# Designing a nanobody against plant autophagy-related protein 8B

This site on autophagy-related protein 8B poses a mixed chemical problem. Lysines, arginines and glutamates lie among hydrophobic side chains and an accessible strand edge, so a binder has to cover nonpolar surface while compensating any charged group it takes out of water.

Target sequence: MAKSSFKLDHTLERRQAEANRIREKYSDRIPVIVEKAERSDIPDIDKKKYLVPADLTVGQFVYVVRKRIKLSPEKAIFIFVKNTLPPTAALMSAIYEENKDEDGFLYMTYSGENTFGLL

Starting nanobody: QVQLQESGGGLVQAGGSLRLSCAASGRTSNIASMGWYRQAPGKERELVATITSSGIIKYADSVRGRFTIARDNAKNTVYLQMNSLNPEDTAVYYCNADLLDSSGLSIDDYWGQGTQVTVSS

Predicted starting complex, target first:
Amino acid sequence: MAKSSFKLDHTLERRQAEANRIREKYSDRIPVIVEKAERSDIPDIDKKKYLVPADLTVGQFVYVVRKRIKLSPEKAIFIFVKNTLPPTAALMSAIYEENKDEDGFLYMTYSGENTFGLL
Amino acid sequence: QVQLQESGGGLVQAGGSLRLSCAASGRTSNIASMGWYRQAPGKERELVATITSSGIIKYADSVRGRFTIARDNAKNTVYLQMNSLNPEDTAVYYCNADLLDSSGLSIDDYWGQGTQVTVSS
Repeated sequence: MAKSSFKLDHTLERRQAEANRIREKYSDRIPVIVEKAERSDIPDIDKKKYLVPADLTVGQFVYVVRKRIKLSPEKAIFIFVKNTLPPTAALMSAIYEENKDEDGFLYMTYSGENTFGLL
Repeated sequence: QVQLQESGGGLVQAGGSLRLSCAASGRTSNIASMGWYRQAPGKERELVATITSSGIIKYADSVRGRFTIARDNAKNTVYLQMNSLNPEDTAVYYCNADLLDSSGLSIDDYWGQGTQVTVSS
């Protein structure tokens, strides 16, 4: 099972403190870590830590990530939570409450399966 | 790409006052919040006070009523007025700033080098 590089770079205590700080300061936002799947050749993302409006949908956030990595319009992107594709119409706040890590962050992994799906 | 410069620390007797300043320079256009944290020897860094760009203020319980945070948005400067100081306030005080990127979704935090506050009895 692939381990998050954010979790490798930061102790649980520091991650918990940061998530708590974000939730206290920005009560209408949720703290999200976005990372690339290990075996995908989709472009890397330049920032991992996001403060996502609670009322943003999953689909709207996927669009943000797509723009952030500058993905070509013809290529697909998929964003997973705990190895499952969340519904695009779901609110990020609902996904957060169901799937937040013990450290208080929501972890999402993105992948380009365009080449896999075209085989 | 933000630098934080603290000033105003020093030695003061119990019951006295100090005013800390922290000026942000560099790429300051997207500062979402500024604030103060402190760390006493052998302790973890703890919140003292924060103020967001929208004016939301938070204080640690231990300083509520004695400390006041204020922000001058035109100068990207935050101030901490510290009154009725006691020896338990002795610590290194760190300025902090949170910056949002142009999307408003990604955040980075920046920290000053810290300023020593020592309260003698």

Numbering is sequential along each chain and follows no antibody scheme. At the start, the nanobody's CDR3 pairs with the backbone of target Lys49 and Leu51, while CDR1 and CDR2 lie near target Lys25 and Tyr26. All structures and binding effects here are computed rather than measured, and may be mistaken. Each step mutates the parent sequence, meaning the best design so far.

## Step 1: T50I+D98N

In CDR2, Thr50 rests against target Lys25. In CDR3, Asp98 forms salt bridges with target Arg21 and Lys25 and a hydrogen bond with Tyr26. With T50I+D98N installed, the nanobody is predicted to be an inferior binder, and the parent sequence stays.

The variant has no reliable bound structure. Removing a negative charge beside basic residues is a plausible cause, but its effect cannot be separated from that of T50I.

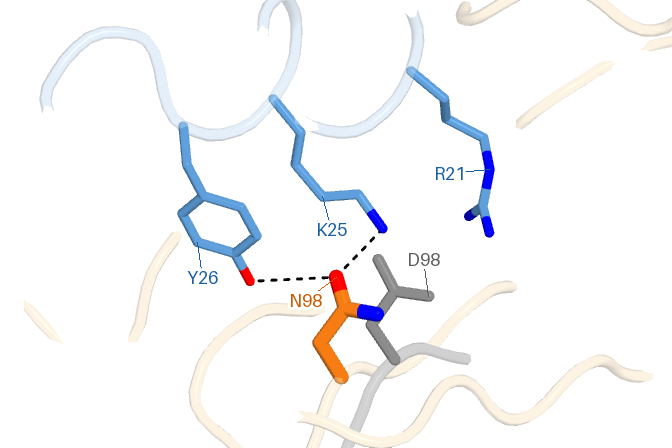
D98N is shown with the old side chain in gray, the new one in orange, and target Arg21, Lys25 and Tyr26 in blue. Throughout, dashed lines are the polar contacts of just the one model drawn; the text follows the consensus of the predictions, so the two can differ.

## Step 2: A32R

Ala32 of CDR1 sits against the ring of target Tyr26. Against the parent sequence, the A32R variant loses on predicted affinity and is dropped.

Its placement on the target is uncertain. Arginine may be too long for a space that suits a methyl group, and it brings positive charge toward an already basic surface.

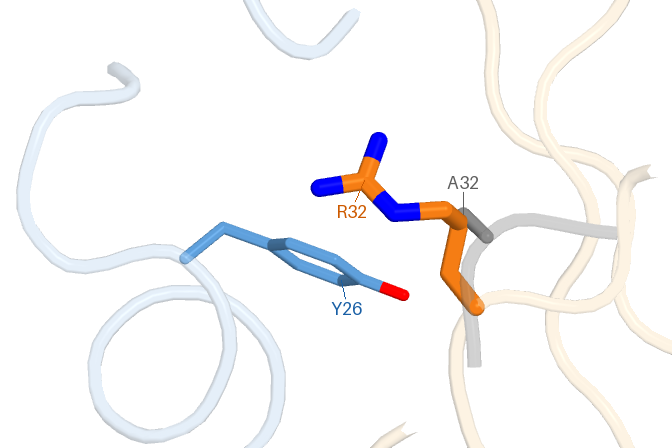
A32R is shown beside target Tyr26.

## Step 3: N96M

Asn96, at the base of CDR3, hydrogen-bonds to target Lys25. Computed binding after N96M is weaker, so asparagine remains.

No dependable contacts emerge for the methionine. Its thioether is a poor substitute for an amide oxygen as a partner for lysine, which may account for the loss.

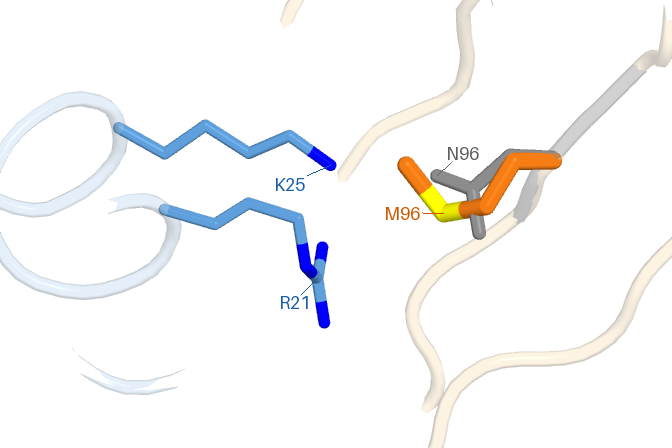
N96M is overlaid on the parent's pose, near target Arg21 and Lys25.

## Step 4: S33M+L105I

Ser33 of CDR1 hydrogen-bonds to target Lys25 and Tyr26. Leu105 of CDR3 pairs with the backbone of target Leu51 and touches Pro53 and Val64. With S33M+L105I in place, the design is expected to bind less well and is set aside.

The complex is not modelled with confidence. Methionine removes a hydrogen-bonding hydroxyl, and isoleucine moves a branch next to the backbone; either could spoil the fit.

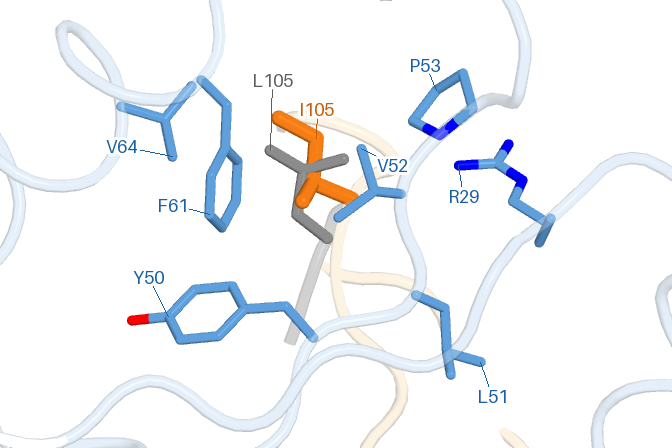
L105I is shown among target residues including Leu51, Pro53, Phe61 and Val64.

## Step 5: D109Y

Asp109 of CDR3 forms a salt bridge with target Lys49 but also lies near the like charge of target Glu18. The D109Y variant beats the parent sequence on predicted affinity and replaces it.

Tyr109 lies against target Ile22 and Lys49. Target Arg21 gains a hydrogen bond with binder Asn96 and contact with binder Trp111, while binder Ile107 loses contact with target Tyr26. Relief of repulsion and added packing probably outweigh the lost salt bridge.

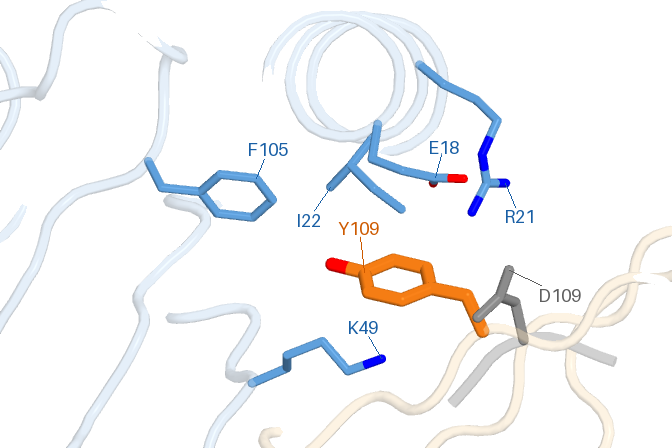
D109Y is shown with target Glu18, Arg21, Ile22 and Lys49.

## Step 6: S106N

Ser106 sits between the CDR3 residues that pair with the target strand, touching target Lys47 and Tyr50. Modelled binding after S106N is weaker, and serine is retained.

Asn106 keeps those neighbours and hydrogen-bonds to the backbone of target Lys49, so the contacts do not explain the decline.

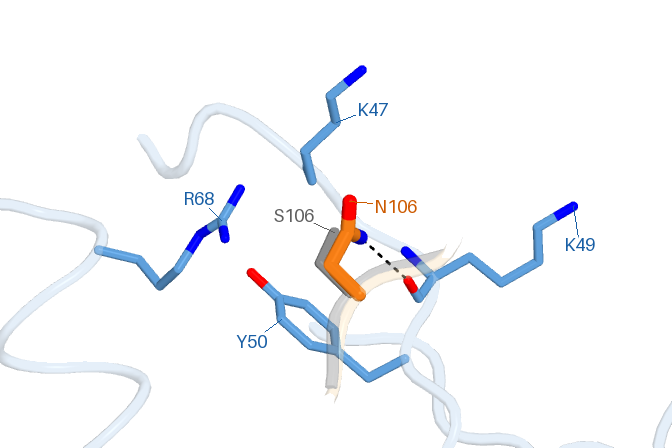
S106N is shown with target Lys47, Lys49, Tyr50 and Arg68.

## Step 7: I107S

Ile107 of CDR3 pairs with the backbone of target Lys49 and nestles against Lys49 and Leu51. With I107S installed, the nanobody is predicted to be a far inferior binder, and the mutation is discarded.

No convincing binding mode remains. Serine has the same backbone groups, so the likely cause is the loss of a hydrophobic side chain that covers the target's nonpolar surface and steadies the pairing.

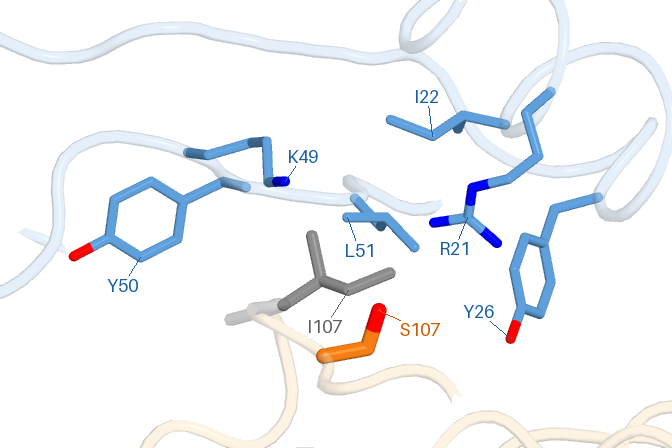
I107S is shown among target residues including Ile22, Tyr26, Lys49 and Leu51.

## Step 8: G104D

Gly104 of CDR3 hydrogen-bonds through its backbone to target Arg29. Against the parent sequence, the G104D variant wins on computed affinity by a wide margin and is carried forward.

Asp104 leans on target Arg68 and forms a salt bridge with it, taking over from binder Asp101. Binder Asp98 and Leu100 gain contact with target Tyr26, and binder Asp108 gains a salt bridge with target Lys49. Position 104 seems a better place from which to meet the arginine, and may help seat the whole loop.

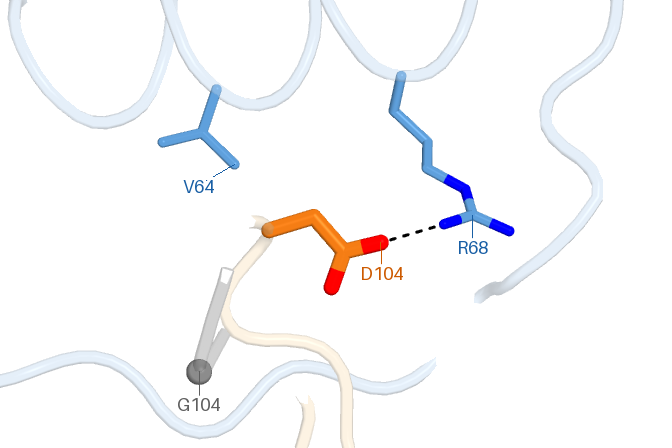
G104D is shown near target Val64 and Arg68, with the parent overlaid on the variant's pose.

## Step 9: L100P+I107L

Within CDR3, Leu100 touches target Tyr26, and Ile107 now lies along target Lys49, Tyr50 and Leu51. Predicted binding after L100P+I107L is stronger, and both mutations enter the parent sequence.

Leu107 preserves the backbone pairing and contacts target Ile22 and Leu51. Pro100 only grazes target Tyr26 and Leu51, and binder Asp108 loses its salt bridge with target Lys49. Leucine's more distant branch may fit the hydrophobic patch better, or proline may stiffen the loop; this step cannot separate the two.

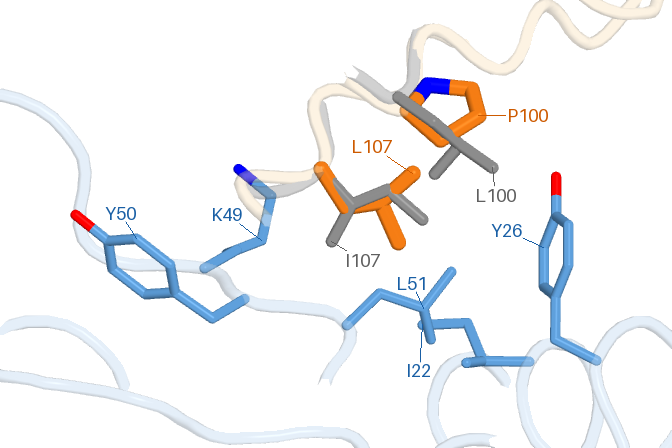
L100P+I107L is shown with target Ile22, Tyr26, Lys49, Tyr50 and Leu51.

## Step 10: S106A

Binder Ser106 still rests against target Lys47 and Tyr50. With S106A installed, the design is expected to be a much poorer binder, so serine stays.

The variant cannot be placed reliably. Only a hydroxyl is removed, and since the larger asparagine also falls short, the position seems to favor a side chain that is both small and polar.

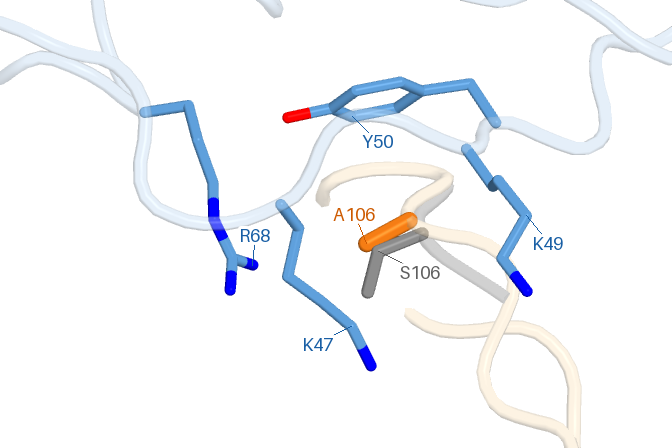
S106A is shown with target Lys47, Lys49, Tyr50 and Arg68.

## Step 11: D104E

Binder Asp104 holds the salt bridge to target Arg68. The D104E variant loses heavily to the parent sequence on predicted affinity and is not kept.

Its bound geometry is unresolved. Glutamate has the same charge on a chain one methylene longer, which suggests that the placement of the carboxylate matters as well as its charge.

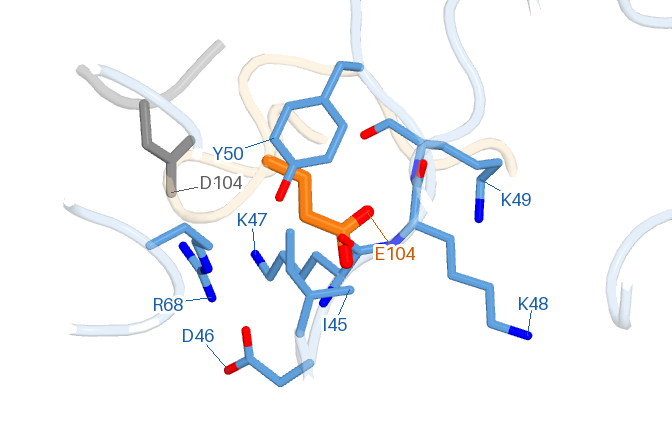
D104E is overlaid on the parent's pose, with target residues including Lys47, Tyr50 and Arg68.

## Step 12: D104E+L107I

Binder Asp104 pairs with target Arg68, while binder Leu107 meets target Ile22, Leu51 and the Lys49 backbone. Computed binding after D104E+L107I is much weaker, and the parent sequence stands.

Again there is no trustworthy complex. Restoring isoleucine does not rescue glutamate, which is enough on its own to cause a large predicted loss.

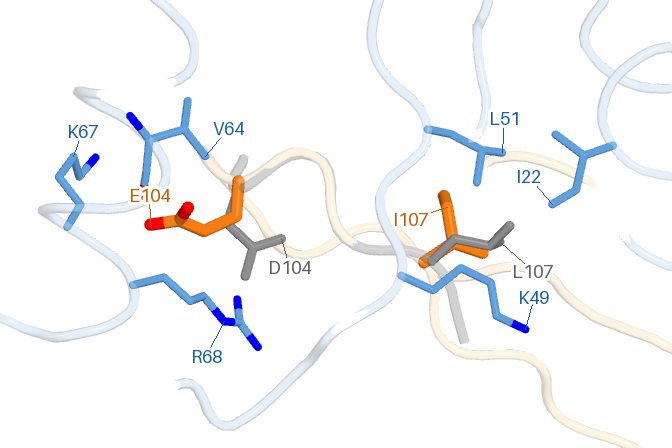
D104E+L107I is shown with target residues including Ile22, Leu51 and Arg68.

## Step 13: D104Y+L107Y

Tyrosines replace binder Asp104, the partner of target Arg68, and binder Leu107, which covers target Ile22 and Leu51. With D104Y+L107Y installed, the nanobody is predicted to be far inferior, and neither mutation is kept.

New contacts cannot be assigned with confidence. The lost charge at 104, an oversized ring at 107, or both may be responsible.

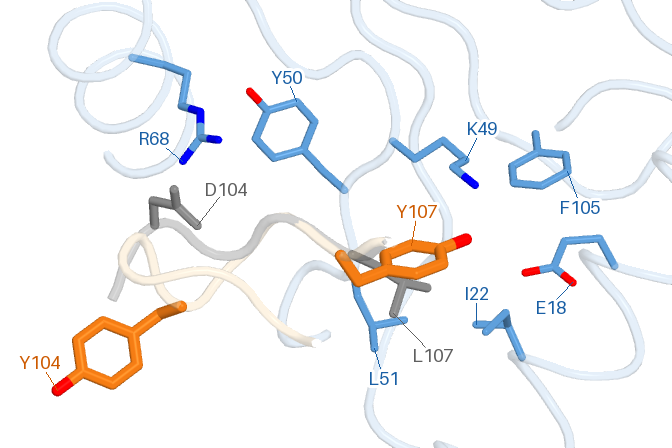
D104Y+L107Y is shown with target residues including Glu18, Ile22, Leu51 and Arg68.

## Step 14: L105W+L107E

Binder Leu105 and Leu107 both pair with the target strand, the first touching target Pro53 and Val64, the second Ile22 and Leu51. Against the parent sequence, L105W+L107E loses badly on modelled affinity and is rejected.

No well-defined complex results. Tryptophan may crowd its site, while glutamate would put a charge against nonpolar surface.

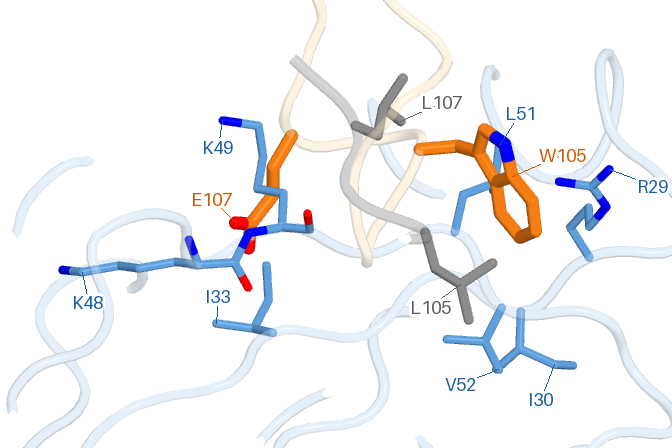
L105W+L107E is overlaid on the parent's pose, with target residues including Arg29, Lys49 and Leu51.

## Step 15: L107Q

Here only binder Leu107 changes, at its seat on target Ile22 and Leu51. Predicted binding after L107Q is far weaker, so leucine remains.

The nanobody adopts a different pose, in which Gln107 has no persistent target partner. Glutamine is close to leucine in size, so polarity is the likely problem, in keeping with I107S.

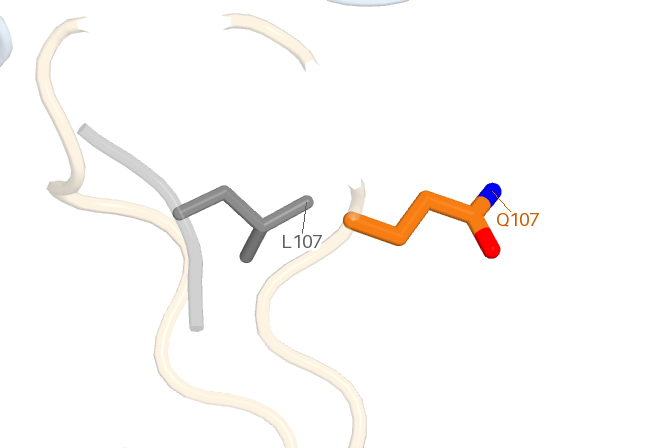
L107Q is shown with the parent overlaid on the variant's pose.

## Step 16: K58I+P100L

Lys58 of CDR2 makes no lasting contact with the target, and Pro100 of CDR3 only brushes target Tyr26 and Leu51. With K58I+P100L installed, the nanobody is predicted to be a superior binder and becomes the parent sequence.

Ile58 lies against target Glu24, and the restored Leu100 against target Leu51. Binder Ala32 and Ser33 engage target Tyr26, and framework Tyr37 hydrogen-bonds to target Arg21. In exchange, binder Asp98 loses its salt bridge to that arginine, while binder Leu105 and Tyr109 lose contact with target Val64 and Ile22, respectively. Added packing may explain the gain, though neither mutation is tested alone.

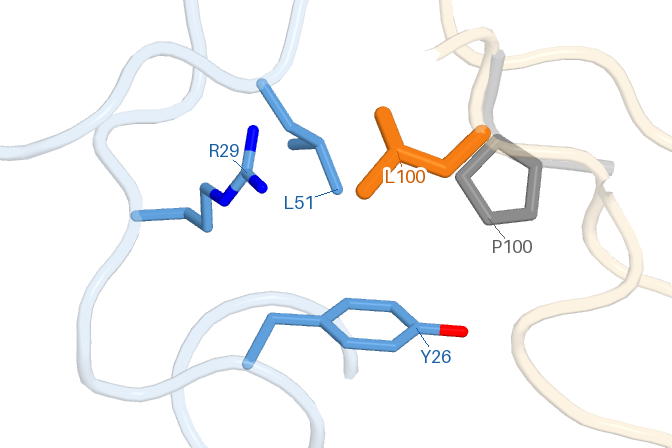
P100L is shown with target Tyr26, Arg29 and Leu51.

## Step 17: I56Y+L107Q

Ile56 of CDR2 skims target Glu24 and Lys25, while binder Leu107 contacts target Ile22, Lys49 and Leu51. The I56Y+L107Q variant falls far behind the parent sequence on computed affinity and is dropped.

Tyr56 rests on target Glu24, and Gln107 keeps the backbone pairing but misses target Ile22. Binder Leu100 gains contact with target Tyr26, whereas binder Tyr37 and Thr50 release target Arg21 and Lys25. Given step 15, glutamine is the likelier cause.

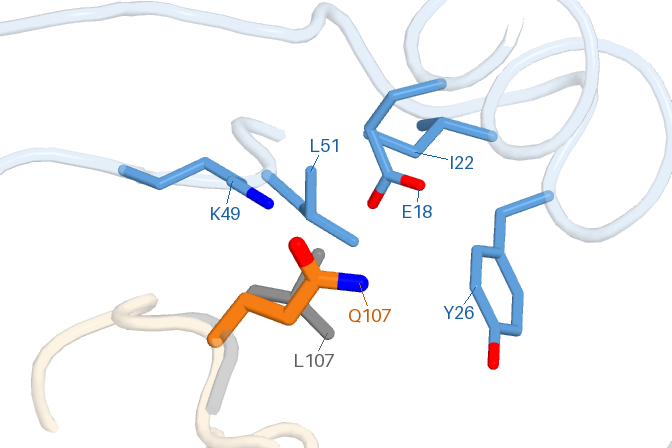
L107Q is shown with target Glu18, Ile22, Tyr26, Lys49 and Leu51.

## Step 18: I58L+S106D

Binder Ile58 touches target Glu24, and binder Ser106 touches target Lys47 and Tyr50. Modelled binding after I58L+S106D is much weaker, leaving the parent sequence unchanged.

Leu58 makes only glancing contact with target Glu24 and Lys25. Asp106 keeps serine's neighbours and adds a salt bridge to target Arg68, and binder Tyr109 gains a hydrogen bond to target Lys49. However, binder Tyr37 and Thr50 lose their hydrogen bonds to the target, and binder Asp108 loses its packing against target Lys47. Asp106 may compete with Asp104 for the arginine or fit serine's place poorly, but I58L could also contribute.

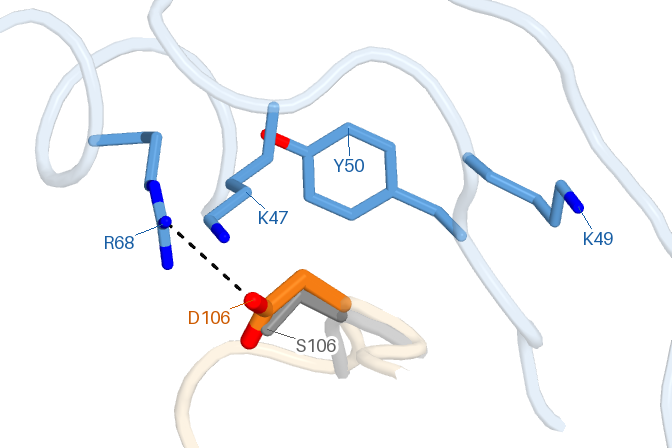
S106D is shown with target Lys47, Lys49, Tyr50 and Arg68.

## What this target wants from a binder

The best design comes from step 16 and carries K58I+G104D+I107L+D109Y. It is predicted to bind far better than the starting nanobody, with a confidently modelled interface.

Final sequence: QVQLQESGGGLVQAGGSLRLSCAASGRTSNIASMGWYRQAPGKERELVATITSSGIIIYADSVRGRFTIARDNAKNTVYLQMNSLNPEDTAVYYCNADLLDSSDLSLDYYWGQGTQVTVSS

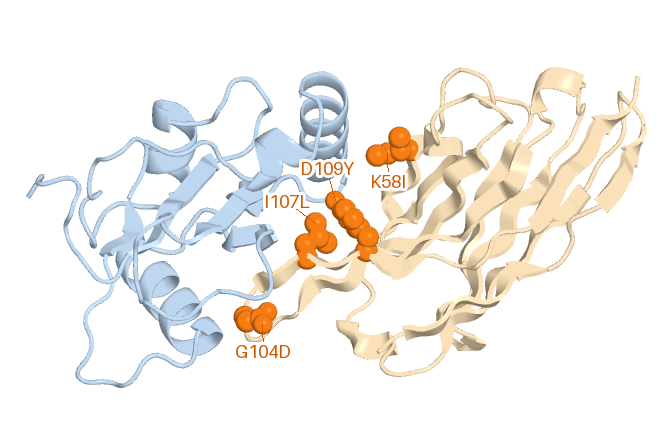
The final complex is shown with the target in pale blue, the binder in pale orange, and side chains that differ from the start as orange spheres.

The predictions favor a CDR3 that pairs with the backbone of target Lys49 and Leu51 and presents aliphatic side chains at 105 and 107. Binder Leu105 meets target Pro53, and binder Leu107 covers target Ile22 and Leu51. Between them, serine is preferred at 106. Just before them, aspartate at 104 appears to have the charge and reach to suit target Arg68.

Around this core, the favored design pairs binder Asp98 with target Lys25 and binder Asp108 with target Lys47. It keeps a small Ala32, polar residues at 33, 50 and 96, and hydrophobic Ile58 and Leu100, although positions 33, 50, 58, 98, 100 and 105 are only tested in combination. At 109, tyrosine is preferred to aspartate, and in the final model it lies against target Glu18 and hydrogen-bonds to it.

The predictions argue against polar side chains at 107, glutamate at 104, arginine at 32 and methionine at 96. They also discourage adding acids merely because the site is basic: a carboxylate appears to help where it meets a positive partner at a suitable distance, away from like charges.